Substitutions in a minibinder against arginine decarboxylase

Target, arginine decarboxylase from Thermofilaceae: MLLPKKYFVTKGKGLSNVSPLMAFNNALREAGIHQLNLVPVSSILPPEVEEESPRRLPAGSIAFVVMSEKRAKGPARISTGISWARGKPHGYVIEFHDGNSSAETSSNLSAMWSEIRLRDVLELEEPRYLVEELEIPPGYYGSVVVALVFSDYSFL

Starting binder, 86 residues: QRRRRSVAEQLAEILGVKAETADDDAALDESLARDPEFLRRIRRYLERTGELGSPETRRDLARLRRSRIGGRFPAFFDALFAELDR

Co-folded model of the target and the binder:
């Protein structure tokens, strides 16, 4: 059983006049995680997990990720984001995929924290935010991604 | 340094976001008023924080009800105050 010990948070945006997939790959490349085998996980942060600065993990590594992303065909403005807080007995990572501006994305994430605080008995640090935004020109596909990447693990 | 957010501030945020996506305020208001889980969650939060019996909390919620955002949700606030009075 794997327990994440470290994570970093990164973001990227990409355009392609070829395909939506290429725009997404370009966004992952800007985020520095295109070389990974990404495995999505749910929203829980271990209580003892440590944040580190973004770093390049070895190509082909299997990395567990909480990822928020949005894709569109231009002309359009798109935004996506995550917010995270460590806590006791555990923290959360929350996502807002479907934004049309950084302000909208941030407001939705903040309201989600208010709902969590009403729902759960948690001792949470102040949430931190990372939001990406992109203006997509006509004739292009665009993608935005924000990812919390678990970068170090212990085997239980 | 860090100010604790009141339940009224948290509700204003939640309602504001929900209102931005609603085409029918009356339908959203009724949906929230008929959501006993959400209403009980708010009550339990106020119990946990020791604020359920607080006159200040009641004044804050009444003020929110009269605000631009809160005024769009009359049925929700009727149900909320009924839940808090149980």
């Amino acid at each position: 059983m794997l327990l994440p010990k470290k994570y970093f948070v990164t973001k990227g945006k990409g355009l392609s006049n070829v395909s939506p997939l290429m725009a997404f790959n370009n966004a992952l490349r800007e985020a520095g995680i295109h070389q990974l085998n990404l495995v999505p996980v749910s929203s829980i942060l271990p209580p003892e997990v440590e944040e580190e600065s973004p770093r390049r993990l070895p190509a082909g590594s299997i990395a567990f990720v909480v990822m928020s992303e949005k894709r569109a065909k231009g002309p359009a403005r798109i935004s996506t984001g995550i917010s995270w807080a460590r806590g006791k007995p555990h923290g959360y990572v929350i996502e807002f995929h479907d934004g049309n501006s950084s302000a909208e994305t941030s407001s939705n994430l903040s309201a989600m924290w208010s709902e969590i605080r009403l729902r759960d008995v948690l001792e949470l640090e102040e949430p931190r935010y990372l939001v990406e935004e992109l203006e997509i020109p006509p004739g292009y596909y665009g993608s935005v991604v924000v990812a919390l990447v678990f970068s170090d693990y212990s085997f239980l | 340094q860090r100010r604790r957010r009141s339940v009224a501030e948290q509700l204003a945020e939640i309602l504001g976001v929900k209102a931005e996506t609603a085409d029918d305020d009356a339908a959203l208001d009724e949906s929230l008023a008929r959501d006993p889980e959400f209403l009980r969650r708010i009550r339990r939060y106020l119990e946990r924080t020791g604020e359920l019996g607080s006159p200040e909390t009641r004044r804050d919620l009444a003020r929110l009800r009269r605000s631009r955002i809160g005024g769009r949700f009359p049925a929700f606030f009727d149900a909320l105050f009924a839940e808090l009075d149980r």

The site comprised a target helix spanning E104 to R119 and the loop beyond it. Binder helix 1 placed Q10, E13, I14 and V17 along target N108, S110, A111, S114 and E115, while helix 3 set R41, Y45 and R48 against target R117, L118, R119 and V121. Every residue numbered above 100 belongs to the target, and all others named here belong to the binder. All structures and effects on binding were computed, not measured. Each round modified the running best, initially the starting binder.

Round 1. R48M replaced an arginine that hydrogen-bonded to the backbone of target R117 and rested against V121. Versus the running best, the variant was predicted to be the weaker binder and was set aside. It could not be placed reliably on the target, but methionine's inability to donate that hydrogen bond was a likely cause.

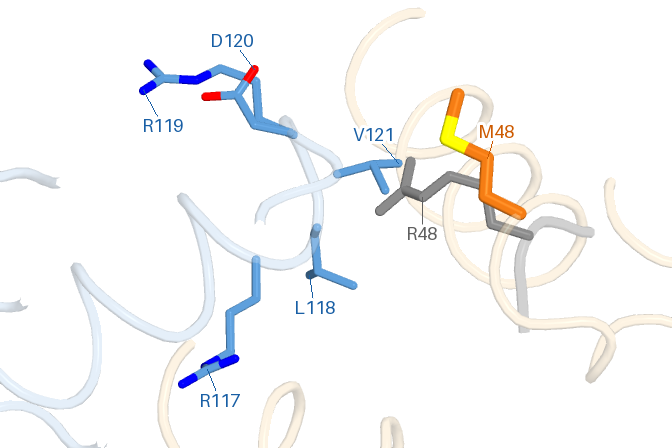
R48M beside target R117, L118, R119 and V121, with the old side chain gray, the new one orange and target residues blue. Only one of the repeated predictions is pictured each time, with dashes for its possible hydrogen bonds; some don't hold up in repeat predictions, and the text doesn't count them.

Round 2. E13F/K18T/Y45F changed both contacting helices. E13 had hydrogen-bonded to target S110 and S114, K18 had grazed E115, and Y45 had lain against R117 and L118. With these substitutions, the binder was expected to bind less tightly, and none was kept. No dependable binding geometry emerged. Lost polar contacts may have mattered, though no single substitution could be blamed.

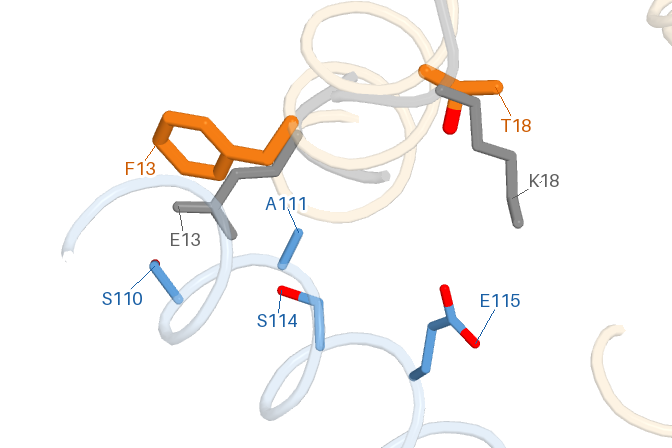
E13F and K18T, overlaid on the earlier design's pose, near target S110, A111, S114 and E115.

Round 3. R41A shortened a helix 3 arginine that leaned on target L118 and R119. The sequence containing R41A bound more tightly in the prediction and became the running best. A41 still touched R119, which also gained a salt bridge with binder D35 and packing from F38. Removing a long, positive side chain probably relieved repulsion with R119 and let these neighbors reach it.

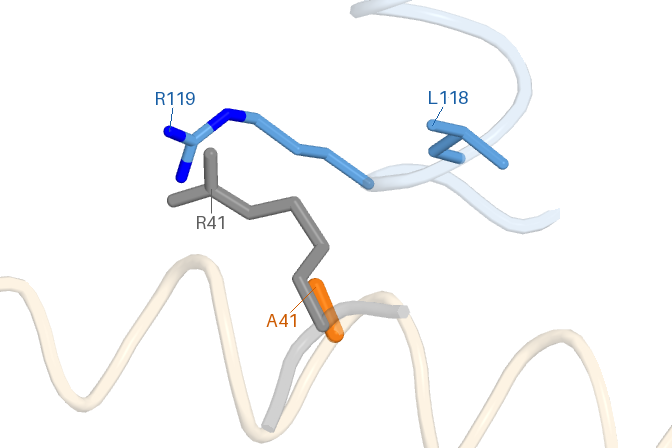
R41A with target L118 and R119.

Round 4. D35L removed the loop aspartate that now paired with target R119. With D35L in place, the binder was computed to underperform the running best, so D35 stayed. The leucine's contacts were uncertain, but an uncharged side chain could not preserve the salt bridge, which plausibly explained the decline.

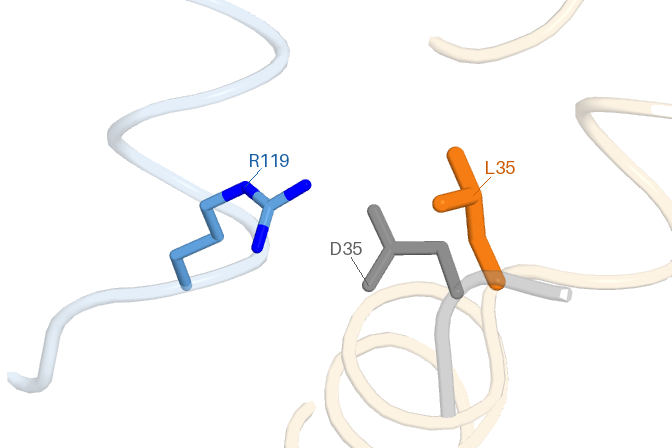
D35L beside target R119.

Round 5. E13F, this time alone, replaced the glutamate that bonded to target S110 and S114 and touched A111. Taken on its own, it appeared in the modelling to strongly disfavor binding and was dropped. No trustworthy complex was obtained. A phenyl ring presumably made a poor partner for serine hydroxyls that had been bonded to a carboxylate.

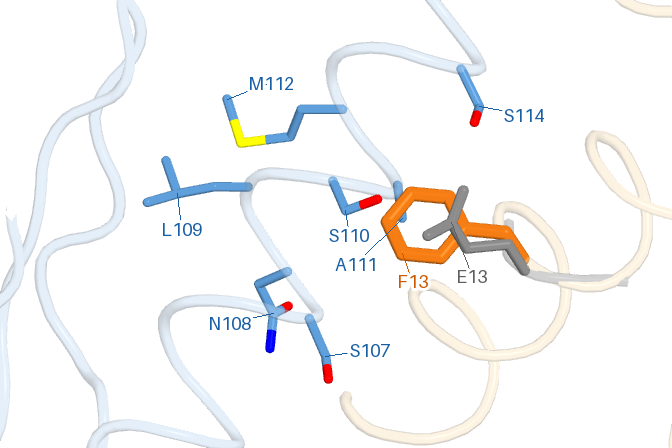
E13F, overlaid on the earlier design's pose, near target S107, S110, A111 and S114.

Round 6. V17R exchanged a helix 1 valine seated against target S107, N108 and A111. The substitution was predicted to leave the binder far less able to bind, and valine was retained. The arginine's position remained unresolved. A long, charged side chain probably fitted badly where the helices approached closely over a small alanine.

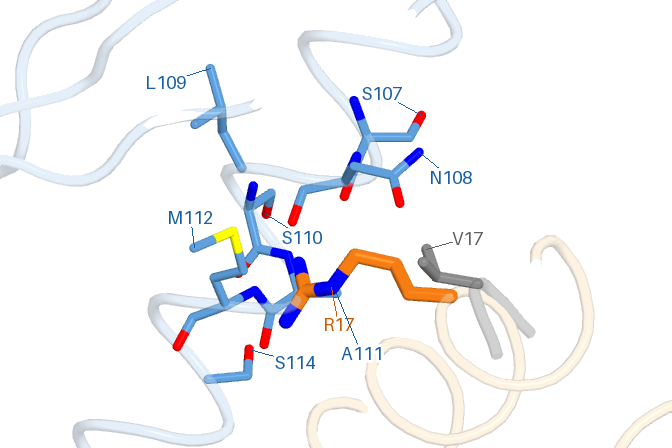
V17R, overlaid on the earlier design's pose, near target S107, N108 and A111.

Round 7. Q1T/F38S/Y45L altered the terminal glutamine, which brushed target E126, and two aromatics: F38 against R119, and Y45 against R117 and L118. Versus the running best, this was modelled as much the weaker binder and was discarded. Its placement was unreliable. Loss of aromatic packing was a reasonable explanation, although the round did not separate the three effects.

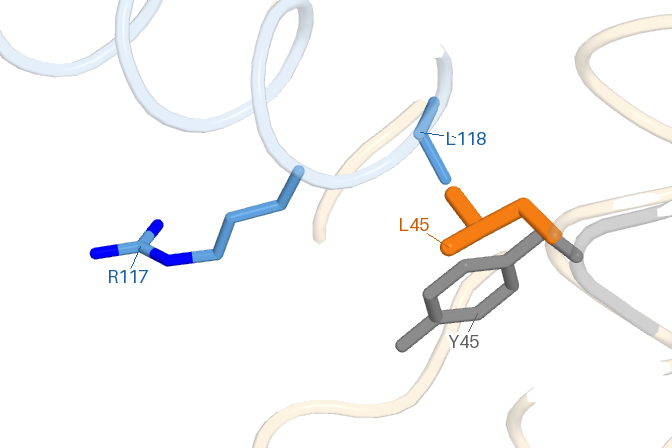
Y45L, overlaid on the earlier design's pose, with target R117 and L118.

Round 8. K18M replaced a lysine that, in the running best, formed a salt bridge with target E115. With K18M, the binder was expected to bind less tightly, so lysine remained. New contacts could not be assigned. Methionine has similar reach but no charge, suggesting that the ion pair was what mattered.

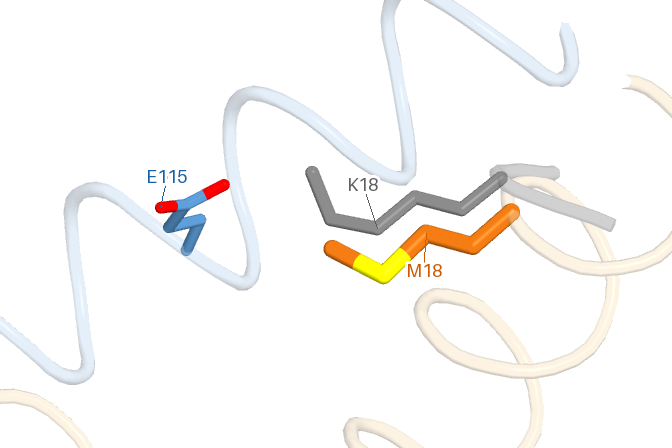
K18M beside target E115.

Round 9. L11Y enlarged a helix 1 leucine in only marginal contact with target L118. The sequence containing L11Y was computed to bind far more loosely and was not carried forward. It gave no well-defined complex, and the leucine's slight contact did not explain so large an effect. Tyrosine may have crowded the interface or the binder's own core.

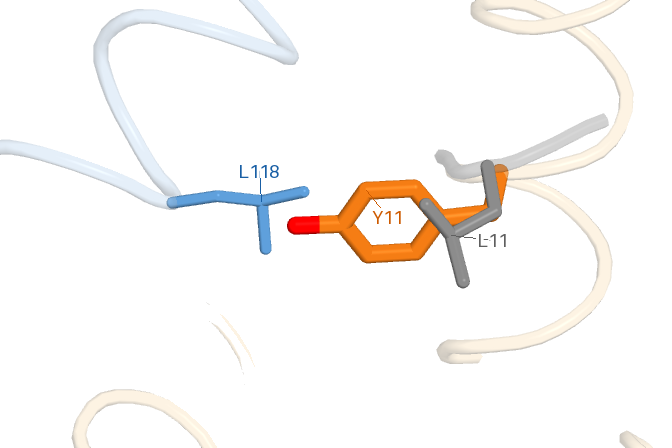
L11Y, overlaid on the earlier design's pose, near target L118.

Round 10. F38G removed the helix 3 ring that lay against target R119. With F38G in place, the binder was predicted to fall far short of the running best, and F38 was kept. The variant could not be positioned with confidence. Glycine, like the serine in round 7, offered little packing surface, and it may also have destabilized the helix.

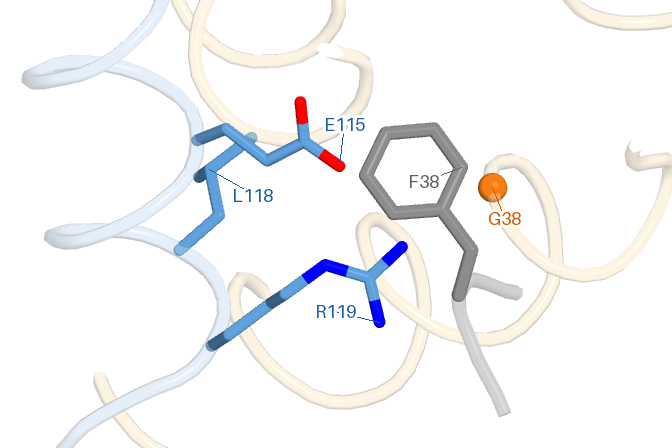
F38G, overlaid on the earlier design's pose, with target E115, L118 and R119.

Round 11. E13W put tryptophan in place of the glutamate bridging target S110 and S114. By itself, it was computed to disfavor binding heavily and was rejected. Its contacts were undetermined, but as with phenylalanine, a bulky ring seemed unable to stand in for a hydrogen-bond acceptor.

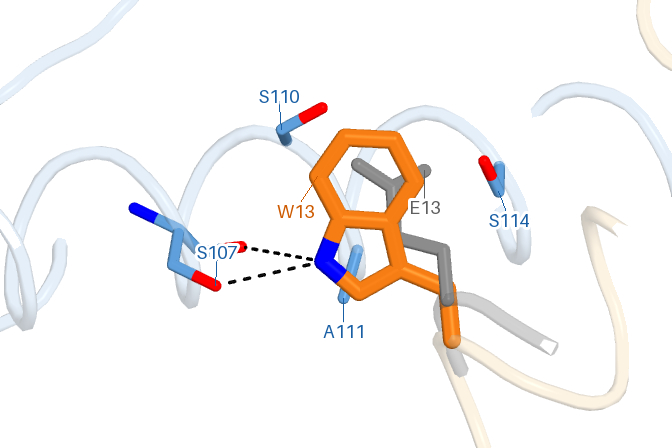
E13W with target S107, S110, A111 and S114.

Round 12. E13M gave the same serine-bonding position a flexible, nonpolar side chain. It was expected to leave the binder less able to bind, and glutamate again stayed. No reliable arrangement was found. The penalty was milder than for either aromatic alone, suggesting that losing the hydrogen bonds was costly and that bulk added to the cost.

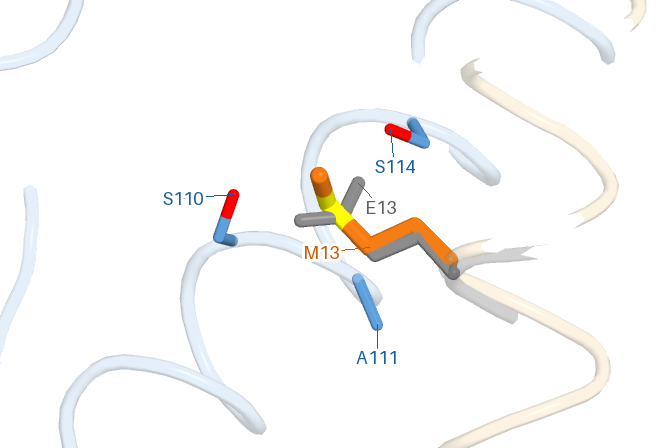
E13M with target S110, A111 and S114.

Round 13. E37D shortened a helix 3 glutamate that only skimmed target R119. The variant was predicted to bind about as well as the running best, which was left unchanged. D37 made similarly faint contact, so this peripheral position apparently tolerated a shorter side chain of the same charge.

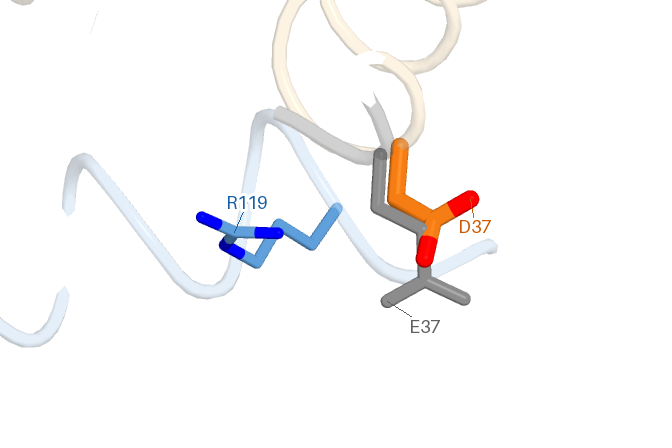
E37D beside target R119.

Round 14. Q10L replaced a helix 1 glutamine resting on target S114. With Q10L, the binder was expected to bind more tightly, and the substitution joined R41A in the running best. L10 contacted S114, R117 and L118, and binder F38 now reached L118, although the salt bridge between D35 and R119 disappeared. Better nonpolar packing around L118 probably outweighed that loss.

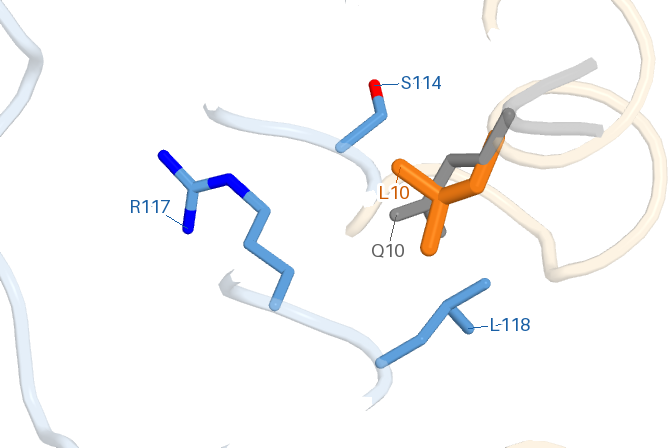
Q10L with target S114, R117 and L118.

Round 15. T21N changed a helix 1 threonine that had no consistent target contact. The sequence containing T21N bound more tightly in the modelling and became the running best. N21 hydrogen-bonded to target N108, and binder I14 gained contact with L118. The amide's longer reach likely extended the interface along the helix.

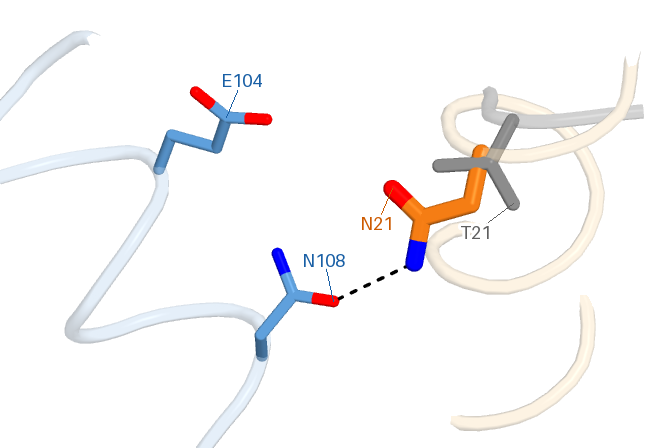
T21N with target E104 and N108.

Round 16. A19L/E20A/F73V altered two helix 1 residues and a loop phenylalanine, none in sustained contact with the target. With all three in place, the binder was predicted to outperform the running best, and they were adopted together. The new residues also lacked steady target contacts, so the interface did not explain the gain. An effect on the binder's own fold was possible, but could not be credited to any one substitution.

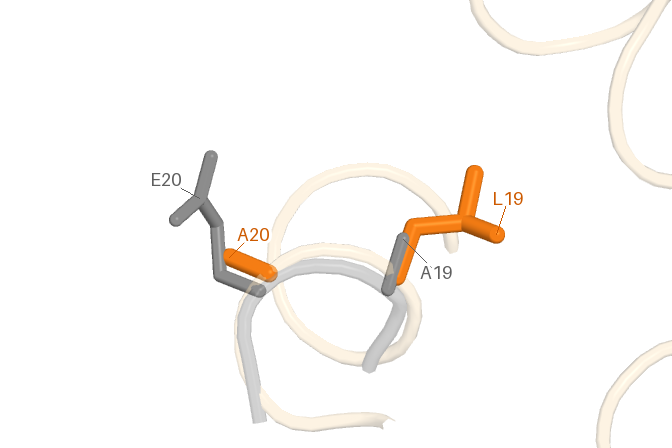
A19L and E20A, with no target residue close enough to be drawn.

Round 17. R5Y/E13D/I14L changed three contacting residues. R5 had hydrogen-bonded to target S114 while lying near the like-charged R117, E13 had bonded to S110 and S114 and touched A111, and I14 had covered S114, E115 and L118. Taken together, the substitutions appeared in the prediction to disfavor binding and were not kept. Y5 lay against R117 and hydrogen-bonded to E126. D13 retained the serine bonds but lost A111, and L14 touched A111 and E115, leaving S114 and L118. Binder K18 also lost its salt bridge with E115, and R48 its bond to the L118 backbone. These scattered losses suggested a shift in how the binder sat, with no single cause identifiable.

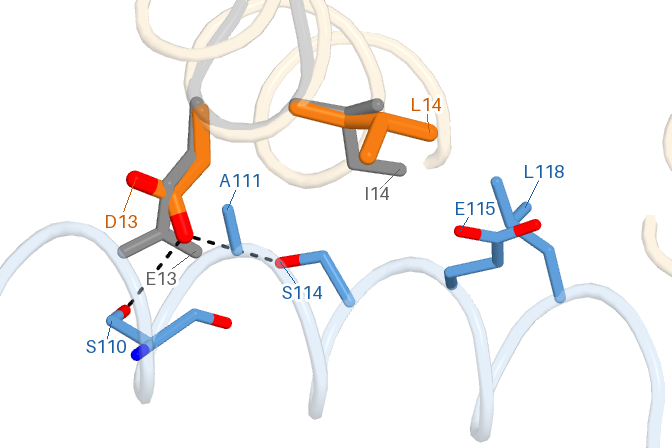
E13D and I14L with target S110, A111, S114, E115 and L118.

The best design overall came from round 16 and carried Q10L/A19L/E20A/T21N/R41A/F73V. It was predicted to bind far better than the starting binder, with a confidently modelled interface.

Final sequence: QRRRRSVAELLAEILGVKLANADDDAALDESLARDPEFLRAIRRYLERTGELGSPETRRDLARLRRSRIGGRVPAFFDALFAELDR

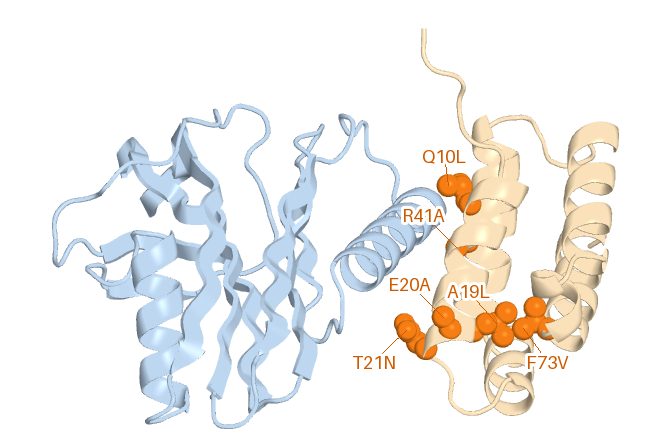
The whole final complex, with the target pale blue, the binder pale orange and side chains that differ from the start as orange spheres.

Against this target, the predictions favored a helix 1 that combined compact nonpolar packing with matched polar partners. Binder L10 and I14 covered target S114 and L118, and V17 fitted against S107, N108 and A111. Glutamate at 13 bonded to S110 and S114, lysine at 18 paired with E115, and asparagine at 21 reached N108. In the preceding loop, R5 also bonded to S114, but was never varied alone.

On helix 3, the predictions favored an aromatic F38 against target L118 and R119, a small alanine at 41 beside R119, and arginine at 48 to bond with the backbone of R117 and L118. Y45 covered those same two residues, although its contribution was not isolated. The predictions argued against nonpolar side chains at 13, especially aromatic ones, arginine at 17 or 41, tyrosine at 11, glycine at 38, and methionine in place of K18 or R48. Leucine at 35 was also unfavorable when D35 paired with R119, though the final design did without that salt bridge.